# Side-chain swaps in a nanobody against aspartate 1-decarboxylase 2

The starting design is a 124-residue nanobody that rests all three binding loops (CDRs) and part of its framework against aspartate 1-decarboxylase 2 from Phyllobacteriaceae. All structures and outcomes here come from computation, not measurement.

Target: MRKIVAGKLHGIHVTEANLDYHGSITLDPDHCEEAGILPMEFVEIWNKNSGARISTYVILGERGSRCCILNGAAARTCQPGDQIIVCNSIYLDEAHITSLKPRIVTFDQDNNILDRLSYSVDLDPDGRYCFSILDEADEALAIPALVSGA

Starting design: EVQLLESGGGEVQPGGSLRLSCAASGFALRYFTMSWYRQAPGKQREWVSTIGRRGTTSYAESVKGRFTISRDNAKNTLYLQMSSLRAEDTAVYYCATDDLLSDTSSGGDGMDYWGQGTLVTVKP

The predicted pose of the binder on its target:
Amino acid sequence: MRKIVAGKLHGIHVTEANLDYHGSITLDPDHCEEAGILPMEFVEIWNKNSGARISTYVILGERGSRCCILNGAAARTCQPGDQIIVCNSIYLDEAHITSLKPRIVTFDQDNNILDRLSYSVDLDPDGRYCFSILDEADEALAIPALVSGA
Amino acid sequence: EVQLLESGGGEVQPGGSLRLSCAASGFALRYFTMSWYRQAPGKQREWVSTIGRRGTTSYAESVKGRFTISRDNAKNTLYLQMSSLRAEDTAVYYCATDDLLSDTSSGGDGMDYWGQGTLVTVKP
């Protein structure tokens, strides 16, 4: 069994930070459903603004609120307005990695969804892994990476 | 190599208009969410506007109705049309984009690639 990324809220914006509550992240159920994130599941949170990396569990906020609330100790690492990545995992036999297709959801400043994407892992004719990012609305168009080739 | 280069800044009277451009090279901007930010002297950099891959636009409340973000995919260029300019719009304006495969653990402003900026000055 391998720990594999299963879903990702990429660039969701922190809406509140509550130090006086037990540790968790409160998320909109609509956003959780789009990325396949379950309530009470542990997620990794990567803060794109501060560089902090933490893990905590998910609780559900009001549906449609577009909330992203860091509670308790997690609130010390994030400020309202920060862009974060929320990533969950699945334990998977490596034979199934080519069928997983992790879901990636991206957001505007108000936490409206911009894109619904997926990661795709495939085997080439030589049996080597290939990786791509696909737009779920048009899977014929792979999204290129912004990696410098120098 | 990924590069973003802003232009079109300058000095303008209150109520005037300017069009900023951001030329992208090393990638096709049509595949990415593109944003404008600005930084006034002595202030934190703030978000101005975003255009998504599918053309959905969003704006900071302070610029709604006055600024329009757009892009020309054939020219690989992002634009910000600014109108009804006010003294508080004076700032260095930056275009930026995000890479879905990297996190910004270096302590940046949440975006992976930034232009060098173009100065807009609105006279008092």

Numbering is sequential along each chain. The binder's CDR1 lies against target Ile143, Pro144 and Leu146, while its CDR2 arginines pair with target Asp115 and Asp135. CDR3 sets two leucines against a largely hydrophobic patch around target Ile133, and its aspartates meet target Lys48 and Arg53. Each candidate is built on the incumbent, the best design so far.

## Asp99→Val

Predicted affinity following Asp99→Val turns out far lower. This CDR3 aspartate lies against target Leu146, yet the more hydrophobic valine yields no reliable pose. A small polar residue may help shape the loop.

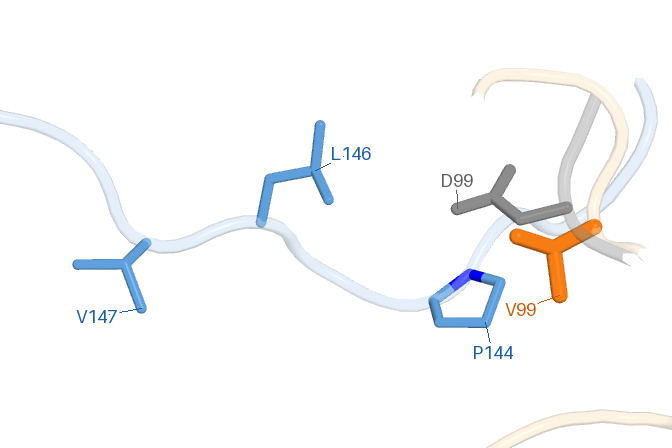
Asp99→Val near target Pro144, Leu146 and Val147, with the old side chain gray, the new one orange and target residues blue. Here and below, any dashes link polar atoms that lie close in one sampled model; the description keeps to bonds found in a majority of the models.

## Gly110→Lys

With Gly110→Lys, the binder is expected to bind less tightly. This CDR3 position still bonds through its backbone to target Lys48 and adds contact with target Asn49, but binder Leu100 loses target Leu117. Positive charge beside Lys48 may be unfavorable.

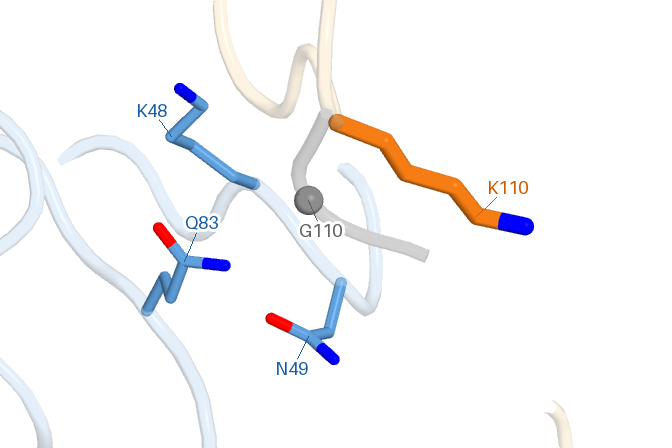
Gly110→Lys beside target Lys48, Asn49 and Gln83.

## Arg53→His + Leu101→Trp

The Arg53→His + Leu101→Trp candidate falls far below the incumbent in modelled binding and cannot be placed with confidence. The CDR2 arginine forms salt bridges with target Asp115 and Asp135, and the CDR3 leucine meets target Tyr119, Phe131 and Ile133. Lost charge, added bulk or both could be responsible.

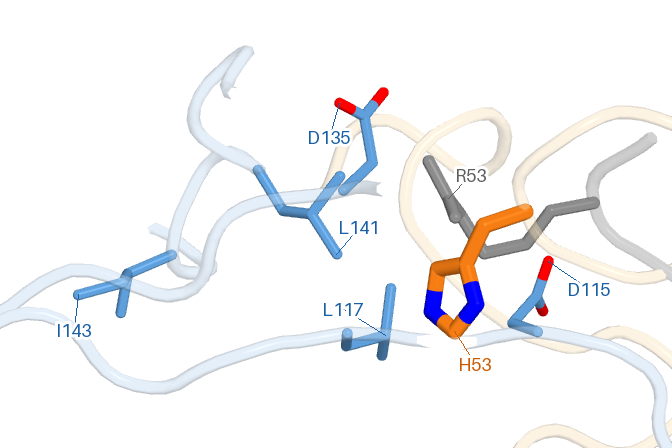
Arg53→His with target Asp115, Asp135 and Ile143.

## Arg54→Met

Arg54→Met makes for an essentially unchanged binder in the prediction and is not kept. This CDR2 position trades its salt bridge to target Asp135 for packing there and a backbone hydrogen bond to target Asp115. Binder Arg53 also loses Asp135 and gains a backbone bond to Asp115, so gains and losses may cancel.

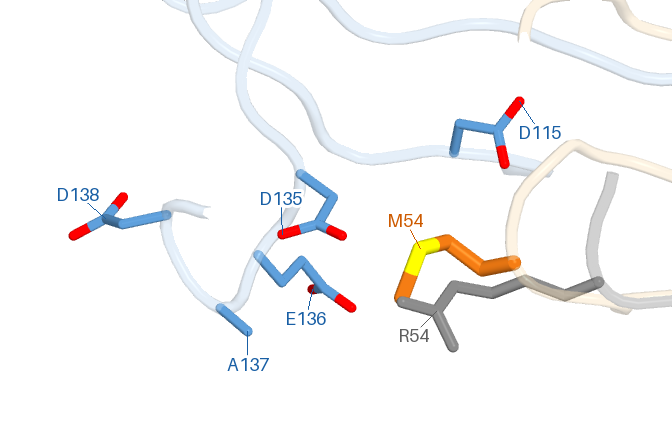
Arg54→Met near target Asp115 and Asp135.

## Leu101→Tyr

Leu101→Tyr is predicted to leave the binder sticking much as before, so leucine stays. Tyrosine retains target Phe131 and Ile133, leaves Tyr119 and hydrogen-bonds to the target backbone at Ile133 and Ile143. Neighboring binder Leu100 loses target Lys8 and Ile133, perhaps offsetting those bonds.

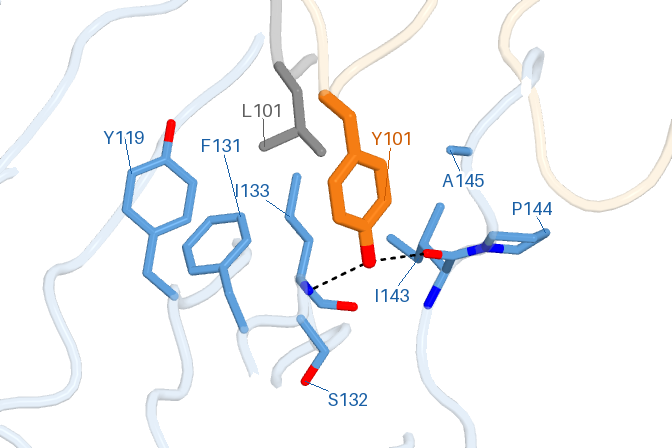
Leu101→Tyr among target Tyr119, Phe131, Ile133 and Ile143.

## Leu100→Phe

Computed affinity following Leu100→Phe drops sharply. The CDR3 leucine nestles against target His10, Leu117 and Ile133, with its backbone bonded to target Lys8. Phenylalanine gives no dependable pose, suggesting that a rigid ring does not fit this space.

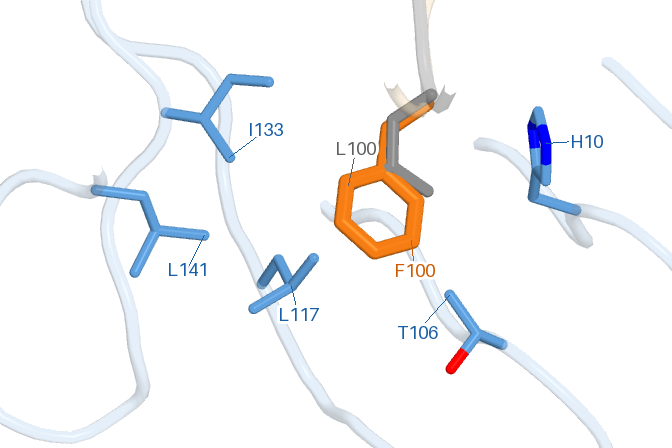
Leu100→Phe with target His10, Leu117 and Ile133.

## Ser105→Phe + Gly110→Tyr

With Ser105→Phe + Gly110→Tyr, binding is expected to be much weaker. In the incumbent, Ser105 has no stable partner and the Gly110 backbone bonds to target Lys48. No convincing complex emerges with the two rings, either of which might distort CDR3.

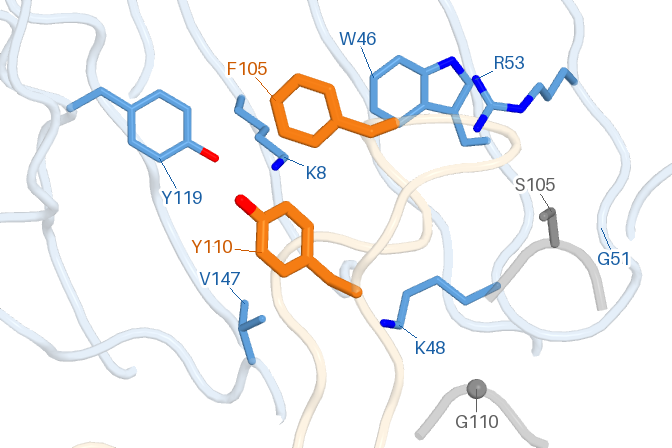
Ser105→Phe + Gly110→Tyr laid onto the earlier design's pose, near target Trp46, Lys48 and Arg53.

## Thr104→Gly

The Thr104→Gly candidate outperforms the incumbent in predicted binding and replaces it. Either residue only grazes the target around Asn47 and Lys48. Elsewhere in CDR3, Asp103 gains a backbone hydrogen bond to target Arg53, and Gly110 pairs backbone to backbone with target Lys48. Removing the branched side chain may let the loop settle.

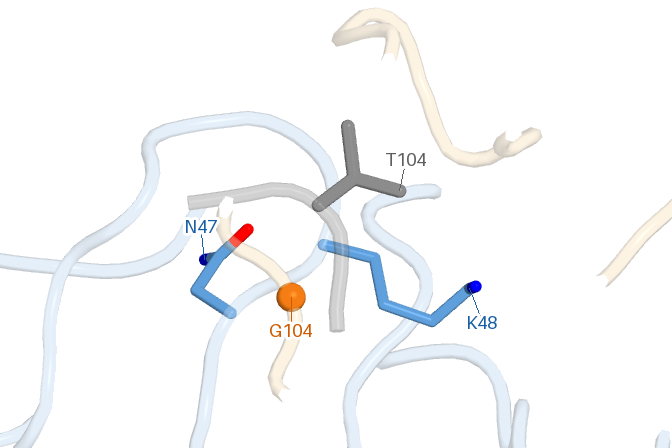
Thr104→Gly beside target Asn47 and Lys48.

## Phe32→Pro + Arg54→Met

Phe32→Pro + Arg54→Met makes for a better predicted binder, and both swaps are carried forward. The pose shifts: CDR1 position 32 moves from target Leu146 to Leu117, and Met54 replaces the salt bridge to target Asp135 with packing. The backbones of binder Arg53 and Met54 bond to target Asp115, and binder Ser58 bonds to target Asp108, while some framework contacts disappear. Methionine alone was neutral on an earlier incumbent, which hints at proline or the combination without isolating either.

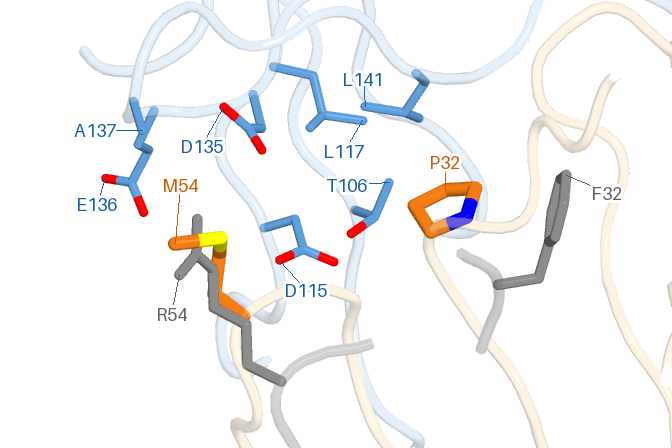
Phe32→Pro + Arg54→Met with target Asp115, Leu117 and Asp135.

## Gly26→Lys + Phe27→Trp

Gly26→Lys + Phe27→Trp is predicted to make the binder stick more tightly, and the pair joins the incumbent. Neither new CDR1 residue steadily touches the target, and the contact of Phe27 with target Leu146 is gone. The benefit appears indirect: binder Leu29 now reaches target Leu134 and Asp135, and the Leu100 backbone bonds to target Tyr119.

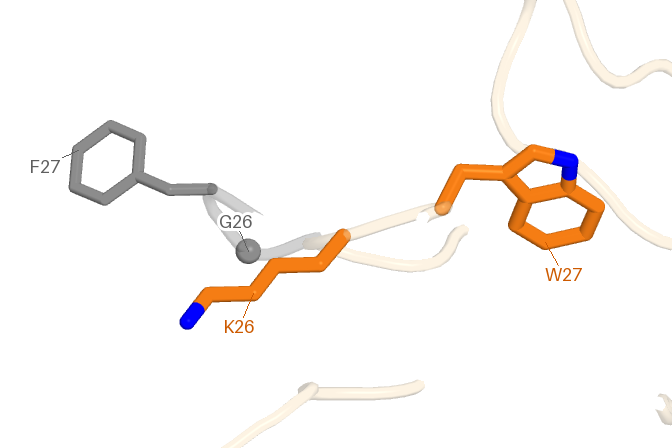
Gly26→Lys + Phe27→Trp, with the old binder laid onto the new pose and no target residue close enough to draw.

## Asp98→Tyr + Asp99→Asn

Modelled affinity following Asp98→Tyr + Asp99→Asn is about the same, so the incumbent stands. Tyr98 rests against target His10 instead of hydrogen-bonding to it, and position 99 still only brushes that histidine. Salt bridges from binder positions 98 and 112 to target Lys48 vanish, suggesting that they are dispensable or that the packing compensates.

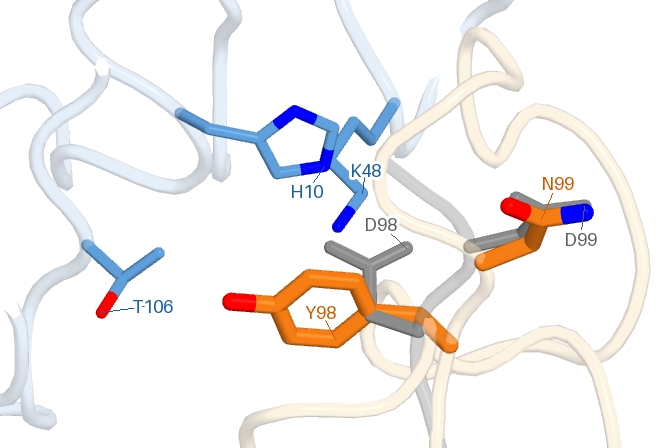
Asp98→Tyr + Asp99→Asn near target His10, Lys48 and Thr106.

## Thr50→Val + Gly110→Asp

With Thr50→Val + Gly110→Asp, the binder is expected to bind about as tightly, and neither swap is kept. Valine in CDR2 turns a glancing touch on target Leu114 into packing against it and Asp108. Asp110 keeps the backbone bond to target Lys48 and adds bonds to target Asn49 and Gln83. Hydrogen bonds lost elsewhere in CDR3 may cancel these gains.

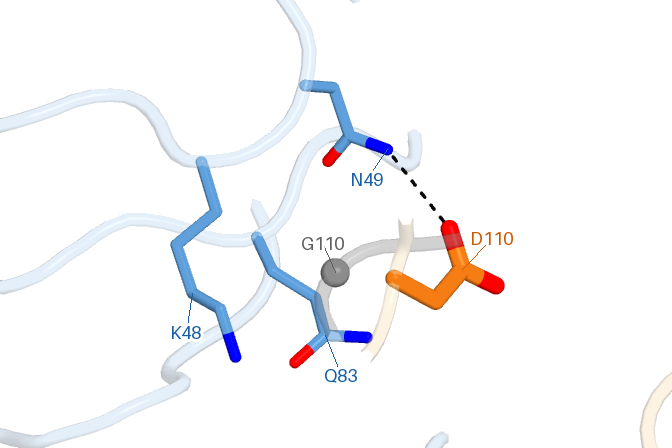
Gly110→Asp beside target Lys48, Asn49 and Gln83.

## Asp103→Leu

The Asp103→Leu candidate parallels the incumbent in computed binding and is set aside. This CDR3 position gives up its salt bridge and backbone bond to target Arg53 and leans on target Trp46 instead. Hydrophobic contact apparently substitutes for charge pairing.

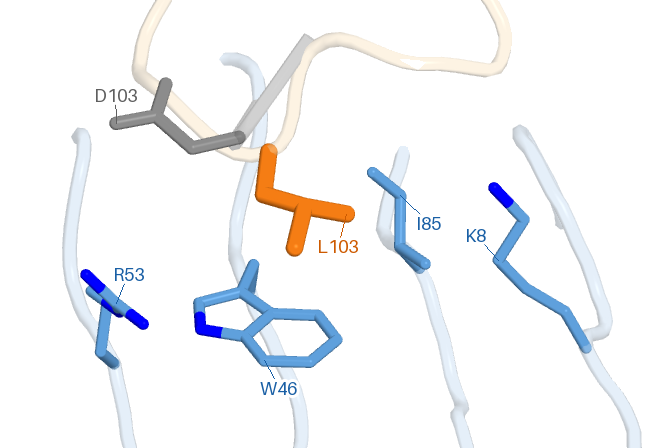
Asp103→Leu with target Trp46 and Arg53.

## Gly52→Ile + Arg53→Leu

Gly52→Ile + Arg53→Leu makes for a far worse predicted binder, with no trustworthy pose. In the incumbent, Gly52 skims target Leu114 and Asp115, while binder Arg53 forms a salt bridge with target Asp135. Crowding or lost charge in CDR2 could explain the result.

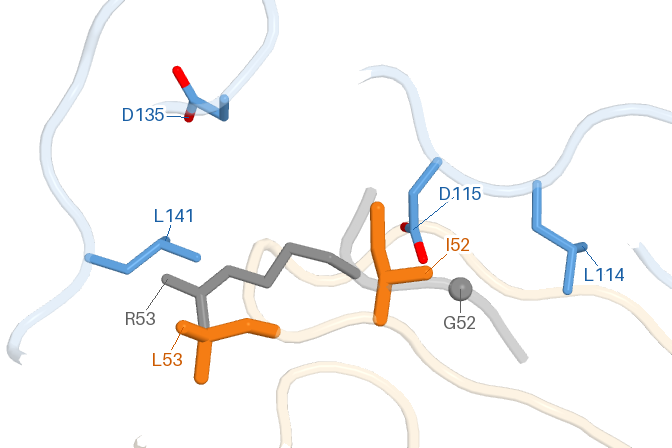
Gly52→Ile + Arg53→Leu near target Leu114, Asp115 and Asp135.

## Gly104→Pro + Asp109→Thr

Gly104→Pro + Asp109→Thr leaves the modelled grip about as before and is not adopted. Proline adds packing against target Trp46 and Lys48, while position 109 loses its backbone bond to target Gln83. Tolerance of proline suggests that CDR3 does not depend on glycine's flexibility here.

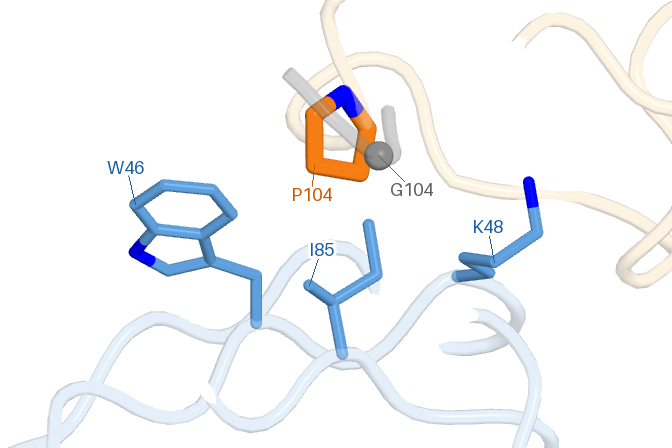
Gly104→Pro with target Trp46, Lys48 and Ile85.

## Leu29→Asn + Ser58→Tyr

Predicted affinity following Leu29→Asn + Ser58→Tyr turns out far lower. In CDR1, asparagine loses target Leu134 but hydrogen-bonds to target Asp138 and the Ile133 backbone. In CDR2, tyrosine forfeits the hydrogen bond to target Asp108 and adds packing against target Leu114. These mixed changes do not readily explain so large a drop.

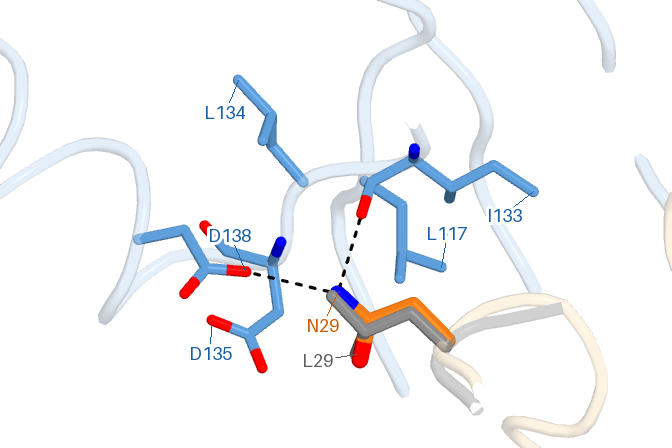
Leu29→Asn among target Ile133, Leu134, Asp135 and Asp138.

## Asp99→Tyr

With Asp99→Tyr, the binder is expected to bind far less tightly. Both side chains hardly reach target His10, but binder Leu29 loses target Leu134 and Asp135, and Leu100 loses its bond to target Tyr119. As with valine, altered loop shape is a plausible cause.

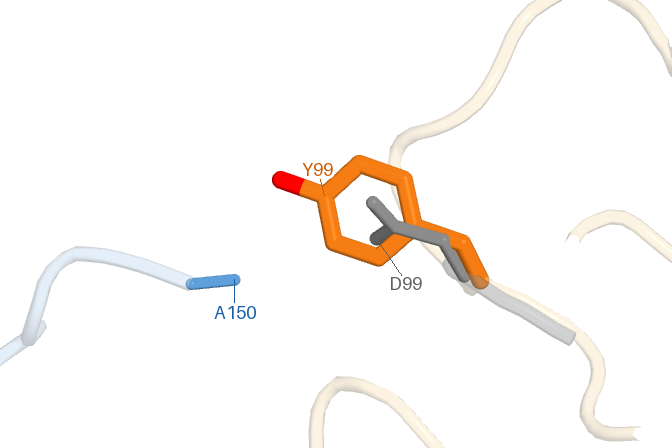
Asp99→Tyr with target Ala150.

## Gly108→Gln

The Gly108→Gln candidate roughly matches the incumbent in predicted binding and is not retained. Glycine has no steady partner and glutamine only grazes target Asn49, consistent with a peripheral CDR3 position.

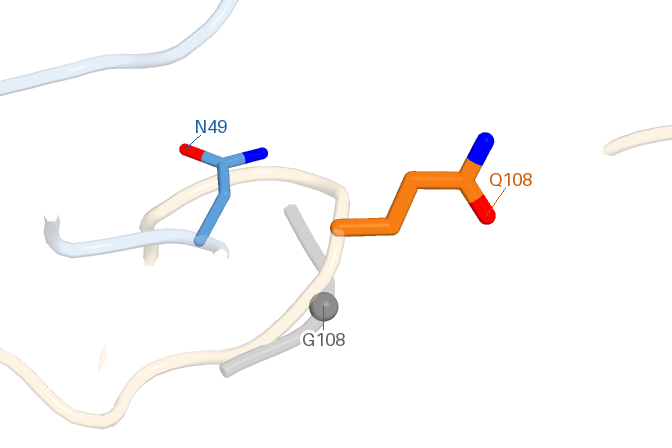
Gly108→Gln beside target Asn49.

## The final design and what the target favors

The best design carries Gly26→Lys + Phe27→Trp + Phe32→Pro + Arg54→Met + Thr104→Gly. It is predicted to bind far better than the start, with a confidently modelled interface.

Final design: EVQLLESGGGEVQPGGSLRLSCAASKWALRYPTMSWYRQAPGKQREWVSTIGRMGTTSYAESVKGRFTISRDNAKNTLYLQMSSLRAEDTAVYYCATDDLLSDGSSGGDGMDYWGQGTLVTVKP

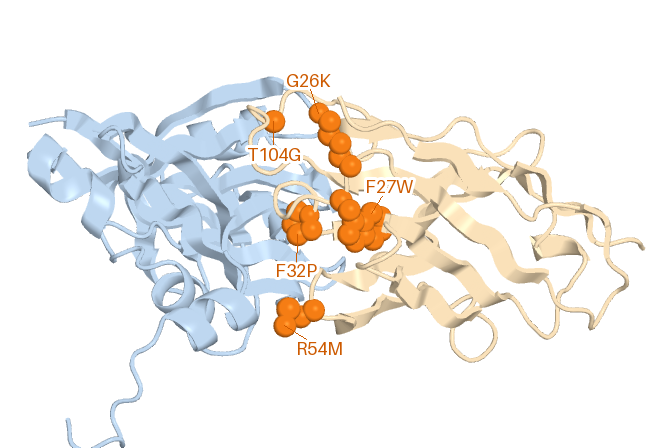
The final complex, with the target pale blue, the binder pale orange and side chains that differ from the start as orange spheres.

The predictions favor a hydrophobic center, with binder Leu100 and Leu101 against the target strands bearing His10, Tyr119, Phe131 and Ile133, and binder Leu29 alongside. Position 100 prefers leucine to phenylalanine, whereas 101 accepts tyrosine. In CDR2, the favored arrangement sets Arg53 against target Asp135, the backbone at 53 and 54 against target Asp115, and Ser58 against target Asp108. The side-chain preferences at 29, 53 and 58 rest only on paired swaps.

The CDR3 salt bridges to target Lys48 and Arg53 appear exchangeable for packing. Positions with little direct contact also matter: the predictions favor aspartate or asparagine at binder position 99, glycine over threonine at 104, and the CDR1 swaps in the pairs tested. They argue against valine or tyrosine at 99, lysine at 110, aromatic rings at 105 and 110 together, and combinations that remove binder Arg53.